# Side-chain edits in a minibinder against a Rieske domain-containing protein

The surface that the binder covers on its target, a Rieske domain-containing protein, is built mostly from strands, with contributions from loops and short helical segments. It mixes aromatic and aliphatic side chains with charged ones, most of them acidic. The binder is a helical minibinder of 67 residues.

Target sequence: MAWYKLVKDDVMKDGDLFKGTVNDVEILVIKDKGKYFATSSYCTHEEYDLSEAFLDDGDLICPNHFATFNPADGSVKSPPEGSGDISPLKSYETKVENGEVMVDVE

Starting binder sequence: SRDEREFERLVRELRDLVRAGRVSKRDARAYMRPIFRLFRRLERAGRSERHRPAEERAGSYLVQVPQ

Here is the predicted structure of the unmutated complex.
């Protein structure tokens, strides 16, 4: 268990995505409905940079062929157009401590 | 599909505007959401149209051709 600071709580609004790097791991922080989630920052389809993605009703949508993920656990909600199965995103535990959004990389 | 390619083009244009400082990342995401919902609605409607056979349209044409 290794908690790292990524971004201040007061910087992000609902629907925001923030990309940070922790121990050479690129992590996407997602704020939705007052909650924080953290995943790998790369789509498992074609490694598209999910910092350019968007949320629709809690779903994390990659605009490259529309792979759709649940940000809470990284599970695939809809595969990309024209592709079969893809792997889930790696997801990470988060917490807010002293106004800082923190992630557990291990 | 053509609609999928149009959405992807719009996303690229929004990215270019963000890079130029004309639109914030937050605003670009907010613009993508309703457009994506419209795209998905159109794709569903297009799938329903594709279940109608082409001969049904041709049959309508043949019925209207005078003899």

All structures, and the direction of every change in binding, are computed predictions that no measurement has confirmed. Each mutant carries one edit to the binder and is compared with the parent, meaning the best design up to that point.

## 1. R29K

R29K, in helix 2, ranks worse than the parent, which is the starting design. Lysine keeps the positive charge but replaces the broad guanidinium group with a compact amine. Neither design has a reliable placement on the target, so contacts cannot explain the difference.

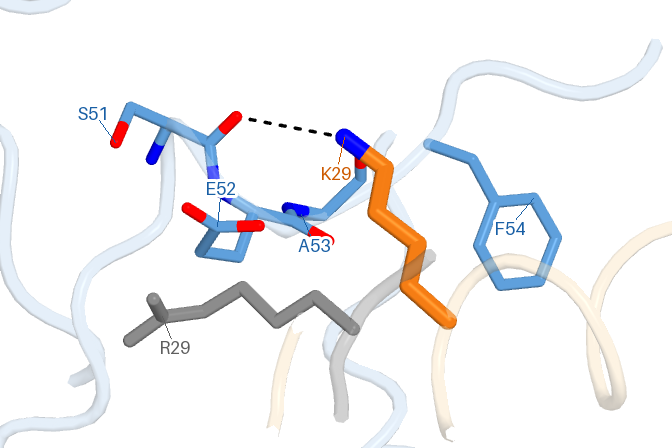
R29K near target S51, E52, A53 and F54, with the old binder laid onto the new pose, the old side chain gray, the new one orange and target residues blue. Only one of the repeated predictions is pictured each time, with dashes for its possible hydrogen bonds; the description keeps to bonds found in a majority of the models.

## 2. F39A

The F39A mutant scores below the parent. The edit strips an aromatic ring from helix 2 and leaves a methyl group. It may cost packing within the binder, but this is conjecture, and the binding geometry remains uncertain.

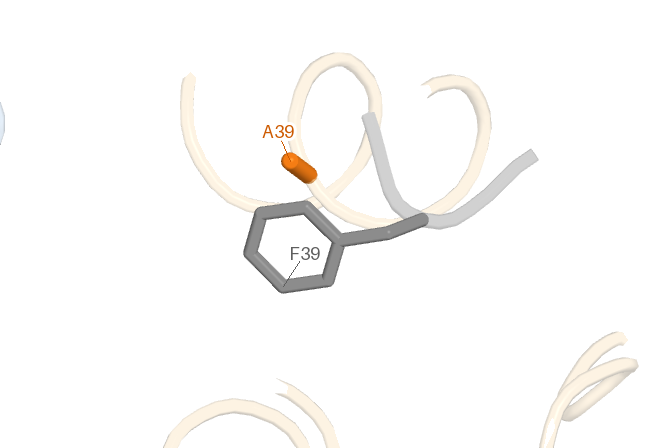
F39A, with the old binder overlaid on the new pose and no target residue near enough to draw.

## 3. F39L

With F39L, the design is less likely to bind, by the model. Leucine retains more hydrophobic bulk than alanine, yet the complex is still poorly defined. Both replacements fall short of phenylalanine, which may reflect a preference for the ring in this background.

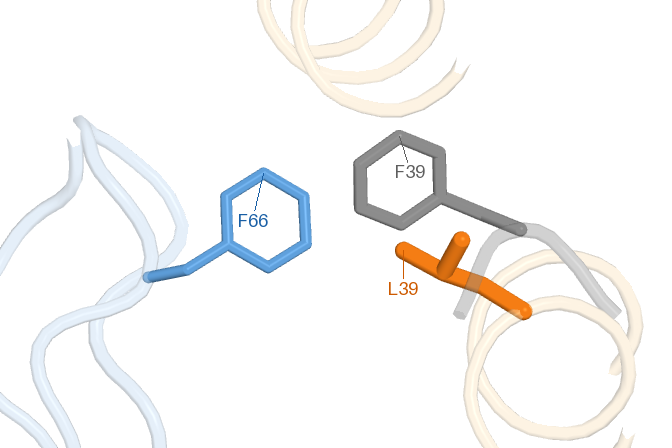
F39L beside target F66.

## 4. R29Y

R29Y ranks below the parent. Tyrosine puts a neutral aromatic ring on helix 2 without settling the binder on the target. Arginine now outranks both a charged and an uncharged substitute, so charge alone seems not to account for the preference.

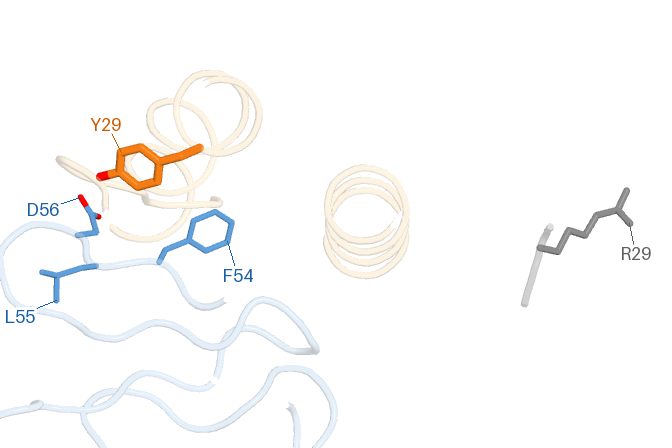
R29Y near target F54, L55 and D56, with the old binder overlaid on the new pose.

## 5. R33W

The R33W mutant scores lower than the parent. A bulky indole replaces a flexible, charged side chain in helix 2. The added hydrophobic surface brings no dependable docking, leaving no contacts to interpret.

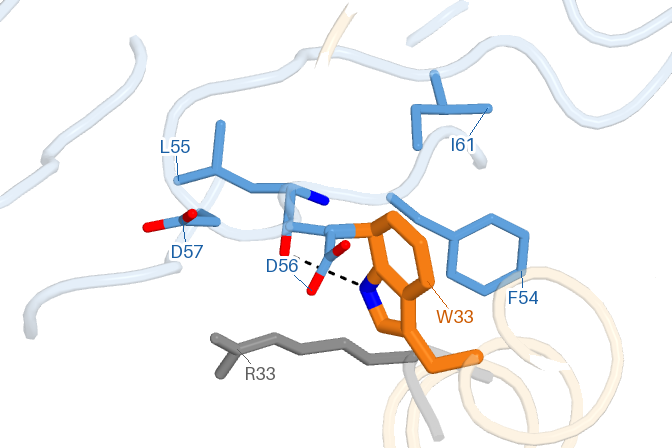
R33W with target F54, L55, D56, D57 and I61.

## 6. R15K

R15K makes binding less likely, by the model. This exchange in helix 1 preserves charge while changing reach and hydrogen-bonding capacity. The binder's position is unresolved before and after, and the cause of the decline is unknown.

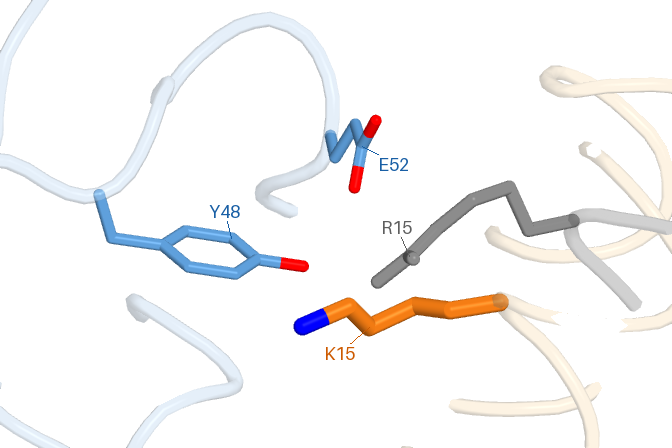
R15K with target Y48 and E52.

## 7. R33H

R33H ranks worse than the parent. Histidine is shorter than arginine and mostly neutral, so, like tryptophan, it removes a positive charge from helix 2. That could matter against an acidic target, although there is no trustworthy pose to confirm it. The starting design remains the parent.

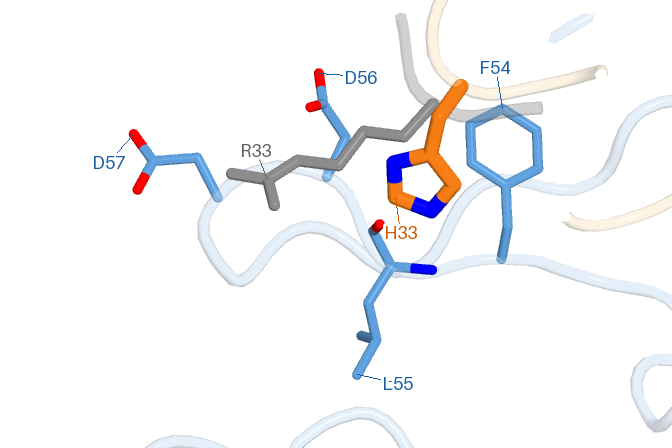
R33H with target F54, L55, D56 and D57.

## 8. E55L

E55L, in helix 3, scores far above the parent. Whereas the glutamate design has no well-defined position on the target, the mutant docks with its new leucine against target F66.

A carboxylate is costly to bury beside an aromatic ring, because it sheds water without gaining a charged partner. Leucine can cover the same ring at no such cost and also favors helix formation. The edit plausibly lets this face of the binder settle onto the target's hydrophobic patch. E55L is carried forward.

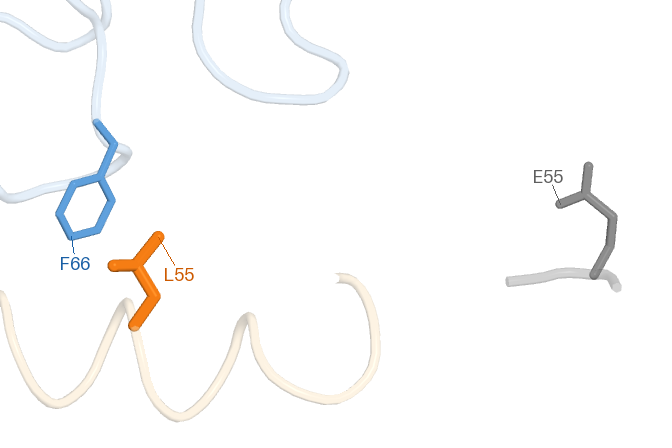
E55L beside target F66, with the old binder overlaid on the new pose.

## 9. R33Y

With R33Y, the modelled interface deteriorates sharply relative to the E55L parent. Binder R33 lies against target L55 and D56, whereas tyrosine meets target D56 and D57. Nearby, binder F36 gains packing against target D56 and binder R37 loses it.

Tyrosine is the third largely neutral ring to fare worse at this position. A flexible, positive side chain probably suits these target aspartates better, though the effects of charge and shape are not separated.

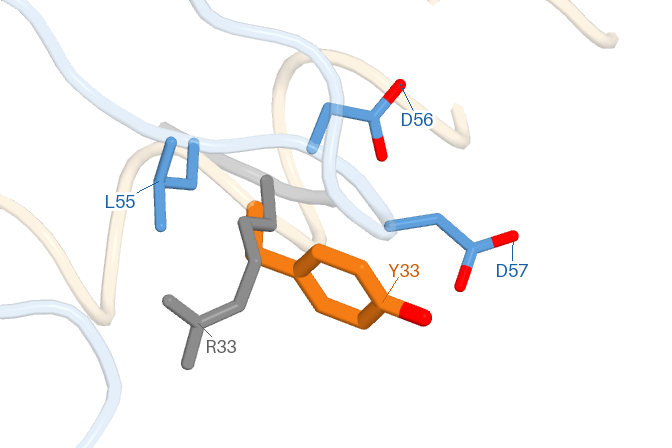
R33Y with target L55, D56 and D57.

## 10. R52Y

R52Y scores about level with the parent. In helix 3, binder R52 rests against target E81 and forms a salt bridge with it. Tyrosine gives up both interactions and packs against target F66 instead. Binder E43 and E49 also cease to lie close to the like charge of target E81.

The new aromatic contact and reduced repulsion may together offset the lost salt bridge. The edit is not retained.

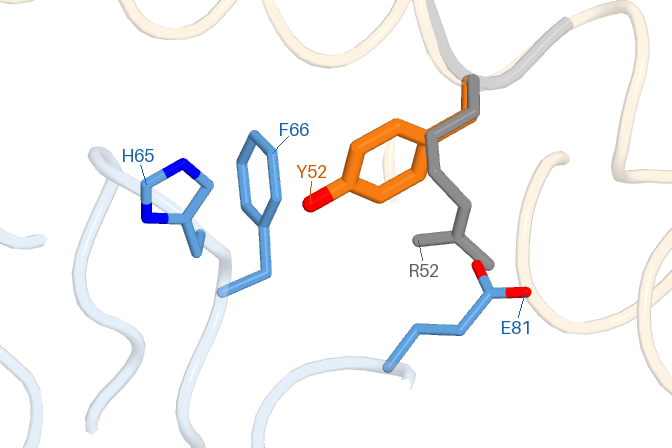
R52Y with target H65, F66 and E81.

## 11. F36W

F36W ranks better than the parent. From helix 2, binder F36 contacts the hydrophobic cluster of target F54, I61 and F66. Tryptophan preserves these contacts and also reaches target D56.

The larger indole probably covers the patch more fully, and its partly polar character may suit the boundary between hydrophobic and acidic surface. The parent becomes F36W/E55L.

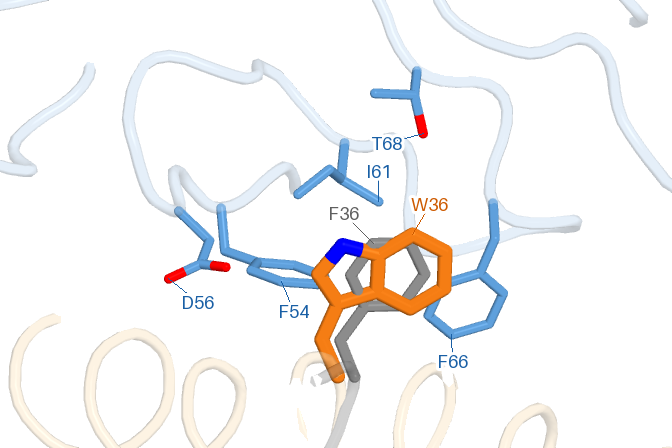
F36W with target F54, D56, I61, F66 and T68.

## 12. E56A

The E56A mutant is much less likely to bind, by the model. Binder E56, in helix 3, only grazes target H65 and F66, and alanine makes no persistent contact with the target.

Such marginal contacts do not explain so large a decline. The glutamate might help to organize the arginine-rich binder through internal charge pairing, but that role is unverified.

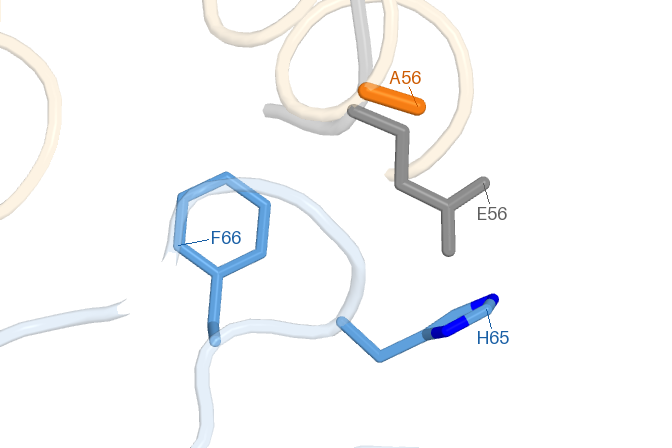
E56A near target H65 and F66.

## 13. V63L

V63L scores far below the parent. Near the end of helix 3, valine and leucine both pack against target Y48, E52 and P63, and the mutant adds a contact between binder L62 and target P63.

The contacts offer no clear cause. One possibility is that compact, beta-branched valine fits this surface closely and the longer leucine strains the fit. Keeping the same partners evidently does not ensure the same ranking.

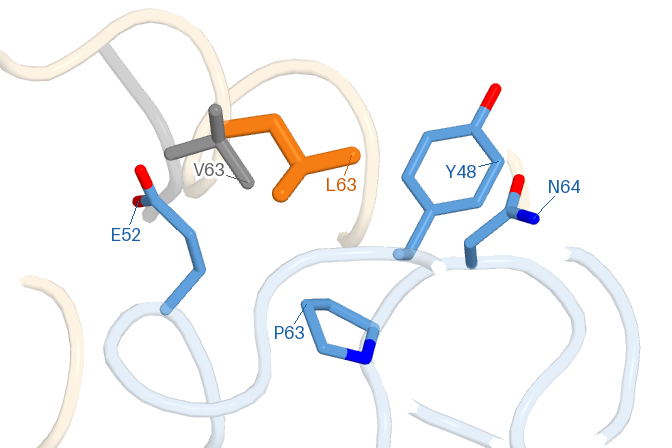
V63L with target Y48, E52, P63 and N64.

## 14. R29K

On the F36W/E55L parent, R29K leaves the ranking essentially unchanged. Arginine packs against target L17 and F54, and lysine against target E52, A53 and F54. Both donate hydrogen bonds to the backbone of target S51 and A53. Elsewhere, binder L62 trades target F54 for P63, binder R26 stops packing against target K13, and binder Q67 loses its hydrogen bond to the target S51 backbone.

The preserved backbone bonds at position 29 may explain the tolerance. The same edit ranks worse in the starting design, so its effect depends on the background. The parent keeps arginine.

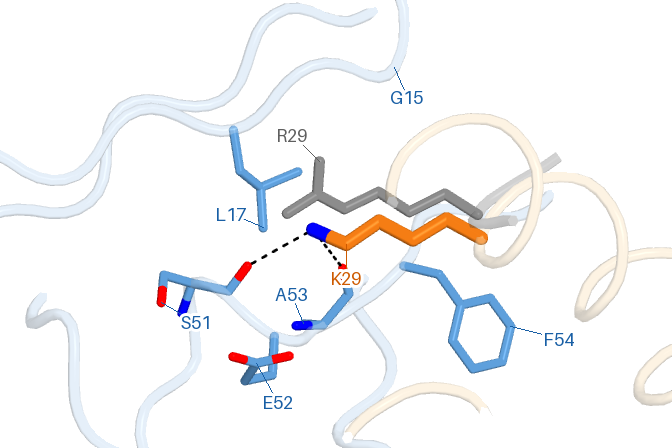
R29K with target G15, L17, S51, E52, A53 and F54.

## 15. R26I

R26I causes the modelled interface to deteriorate greatly. Binder R26, early in helix 2, forms a salt bridge with target D16 and lies against target K13 despite their like charges. Isoleucine holds no lasting contact with the target.

Binder R29 also loses its packing against target L17 and its hydrogen bonds to the target S51 and A53 backbone. New packing of binder K25 and R29 against target E52, and a hydrogen bond from binder E56 to target H65, do not compensate. The salt bridge may therefore help to position this whole end of the helix.

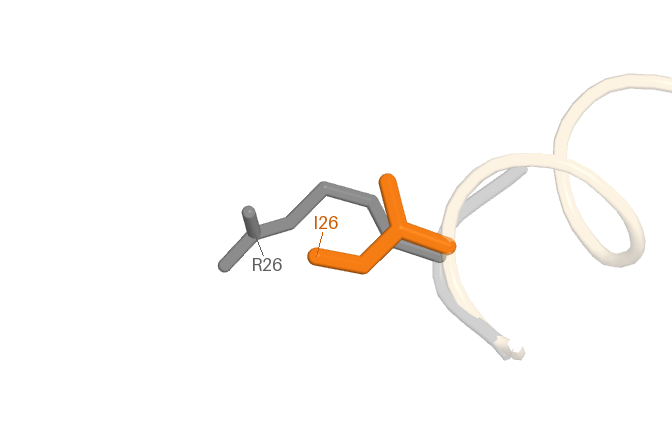
R26I, with the old binder overlaid on the new pose and no target residue within drawing range.

## 16. M32H

M32H ranks far worse than the parent. Binder M32, in helix 2, sits against target F54 and F66. Histidine contacts target P63 and F66 instead, and the binder shifts on the surface. Binder R26 loses its interactions with target K13 and D16, while binder R29 gains a salt bridge to target E52, binder R33 meets target F54, and binder W36 hydrogen-bonds to target D56.

Flexible, nonpolar methionine probably conforms to the two phenyl rings in a way that a rigid, polar imidazole cannot. The new polar contacts do not make up for the change.

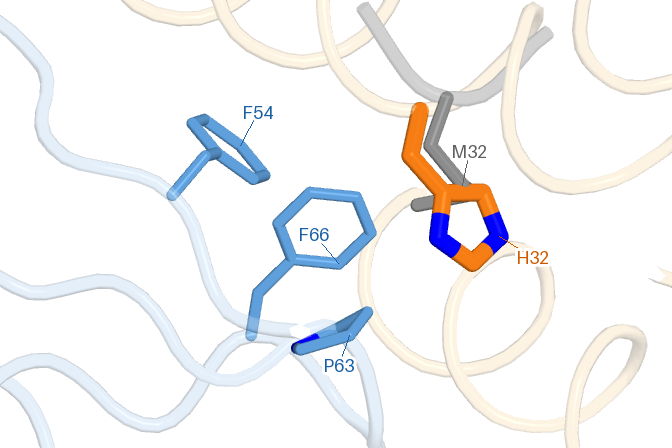
M32H with target F54, P63 and F66, with the old binder overlaid on the new pose.

## 17. K25M

The K25M mutant is less likely to bind than the parent, by the model. Binder K25, in helix 2, forms a salt bridge with target E52, whereas methionine simply rests against that glutamate. Because the two side chains have similar reach, the missing positive charge is the likely cause.

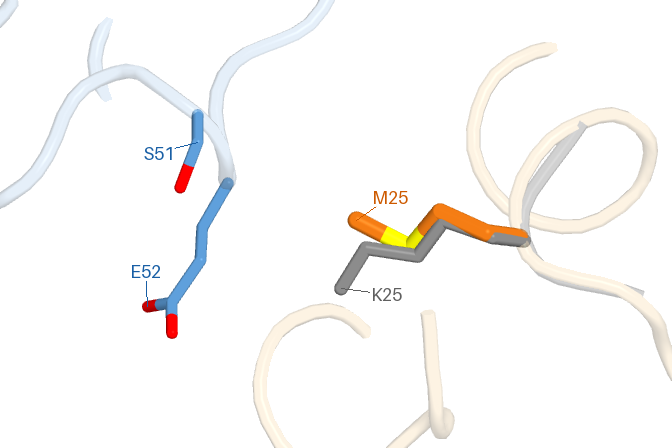
K25M beside target S51 and E52.

## 18. R40N

R40N scores about the same as the parent. Binder R40, in helix 2, makes a salt bridge with target D56, and the shorter, neutral asparagine has no consistent target partner. This bridge appears dispensable, perhaps because binder R37 pairs with the same aspartate. The edit is not carried forward.

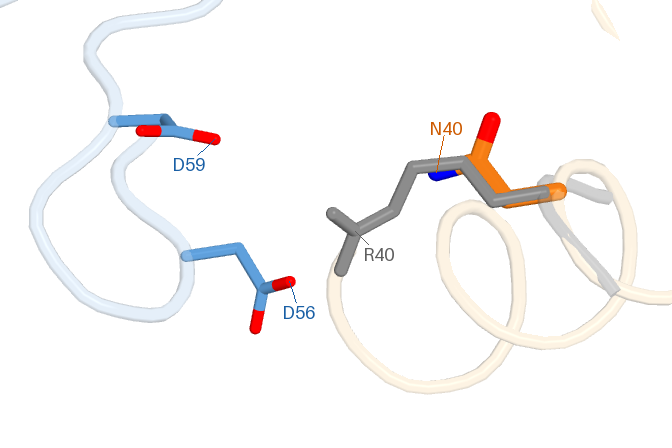
R40N near target D56 and D59.

## 19. R37Q

With R37Q, the design scores far below the parent. Binder R37, one helical turn from R40, packs against target D56 and forms a salt bridge with it. Glutamine keeps the packing but offers a neutral hydrogen bond in place of the ion pair.

Charge thus seems to matter much more at position 37 than at position 40. The closer packing of R37 may shield its salt bridge from water and make it harder to replace.

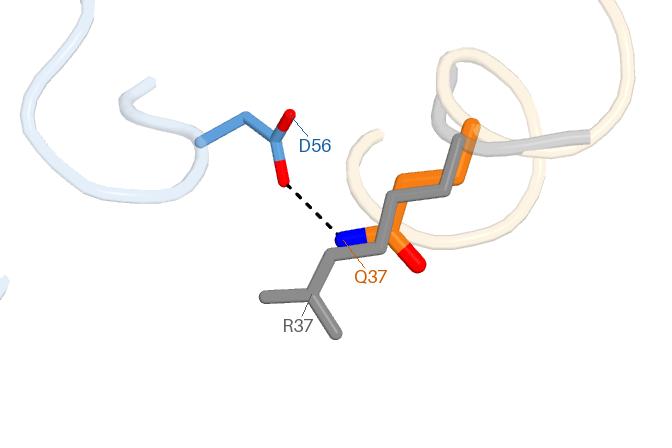
R37Q beside target D56.

## The best design and the target's preferences

The best design is F36W/E55L, which ranks far better than the starting design and has a confidently predicted interface.

Final binder sequence: SRDEREFERLVRELRDLVRAGRVSKRDARAYMRPIWRLFRRLERAGRSERHRPALERAGSYLVQVPQ

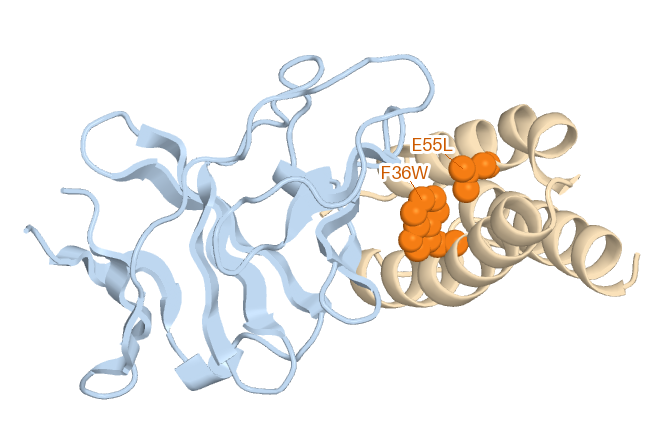
The whole final complex, with the target pale blue, the binder pale orange and the F36W and E55L side chains as orange spheres.

The predictions favor a hydrophobic center over target F54, I61 and F66. Binder L55 brings the large gain, tryptophan improves on phenylalanine at position 36, and methionine is strongly preferred to histidine at position 32. Against target Y48, E52 and P63, valine is favored over leucine at binder position 63.

Around that center, the predictions favor long, positive side chains on helix 2. Binder K25 pairs with target E52, binder R26 with target D16, and binder R37 with target D56, against which binder R33 also packs. Binder position 29 hydrogen-bonds to the target S51 and A53 backbone, and either arginine or lysine serves in the final background. Binder positions 40 and 52 are more permissive, accepting asparagine and tyrosine respectively with little predicted change.

The modelled results argue against placing an acidic or polar side chain at binder position 55 or 32, removing the positive charge at 25, 26, 33 or 37, and lengthening V63. They also disfavor trimming binder E56 to alanine, even though that glutamate makes very little contact with the target.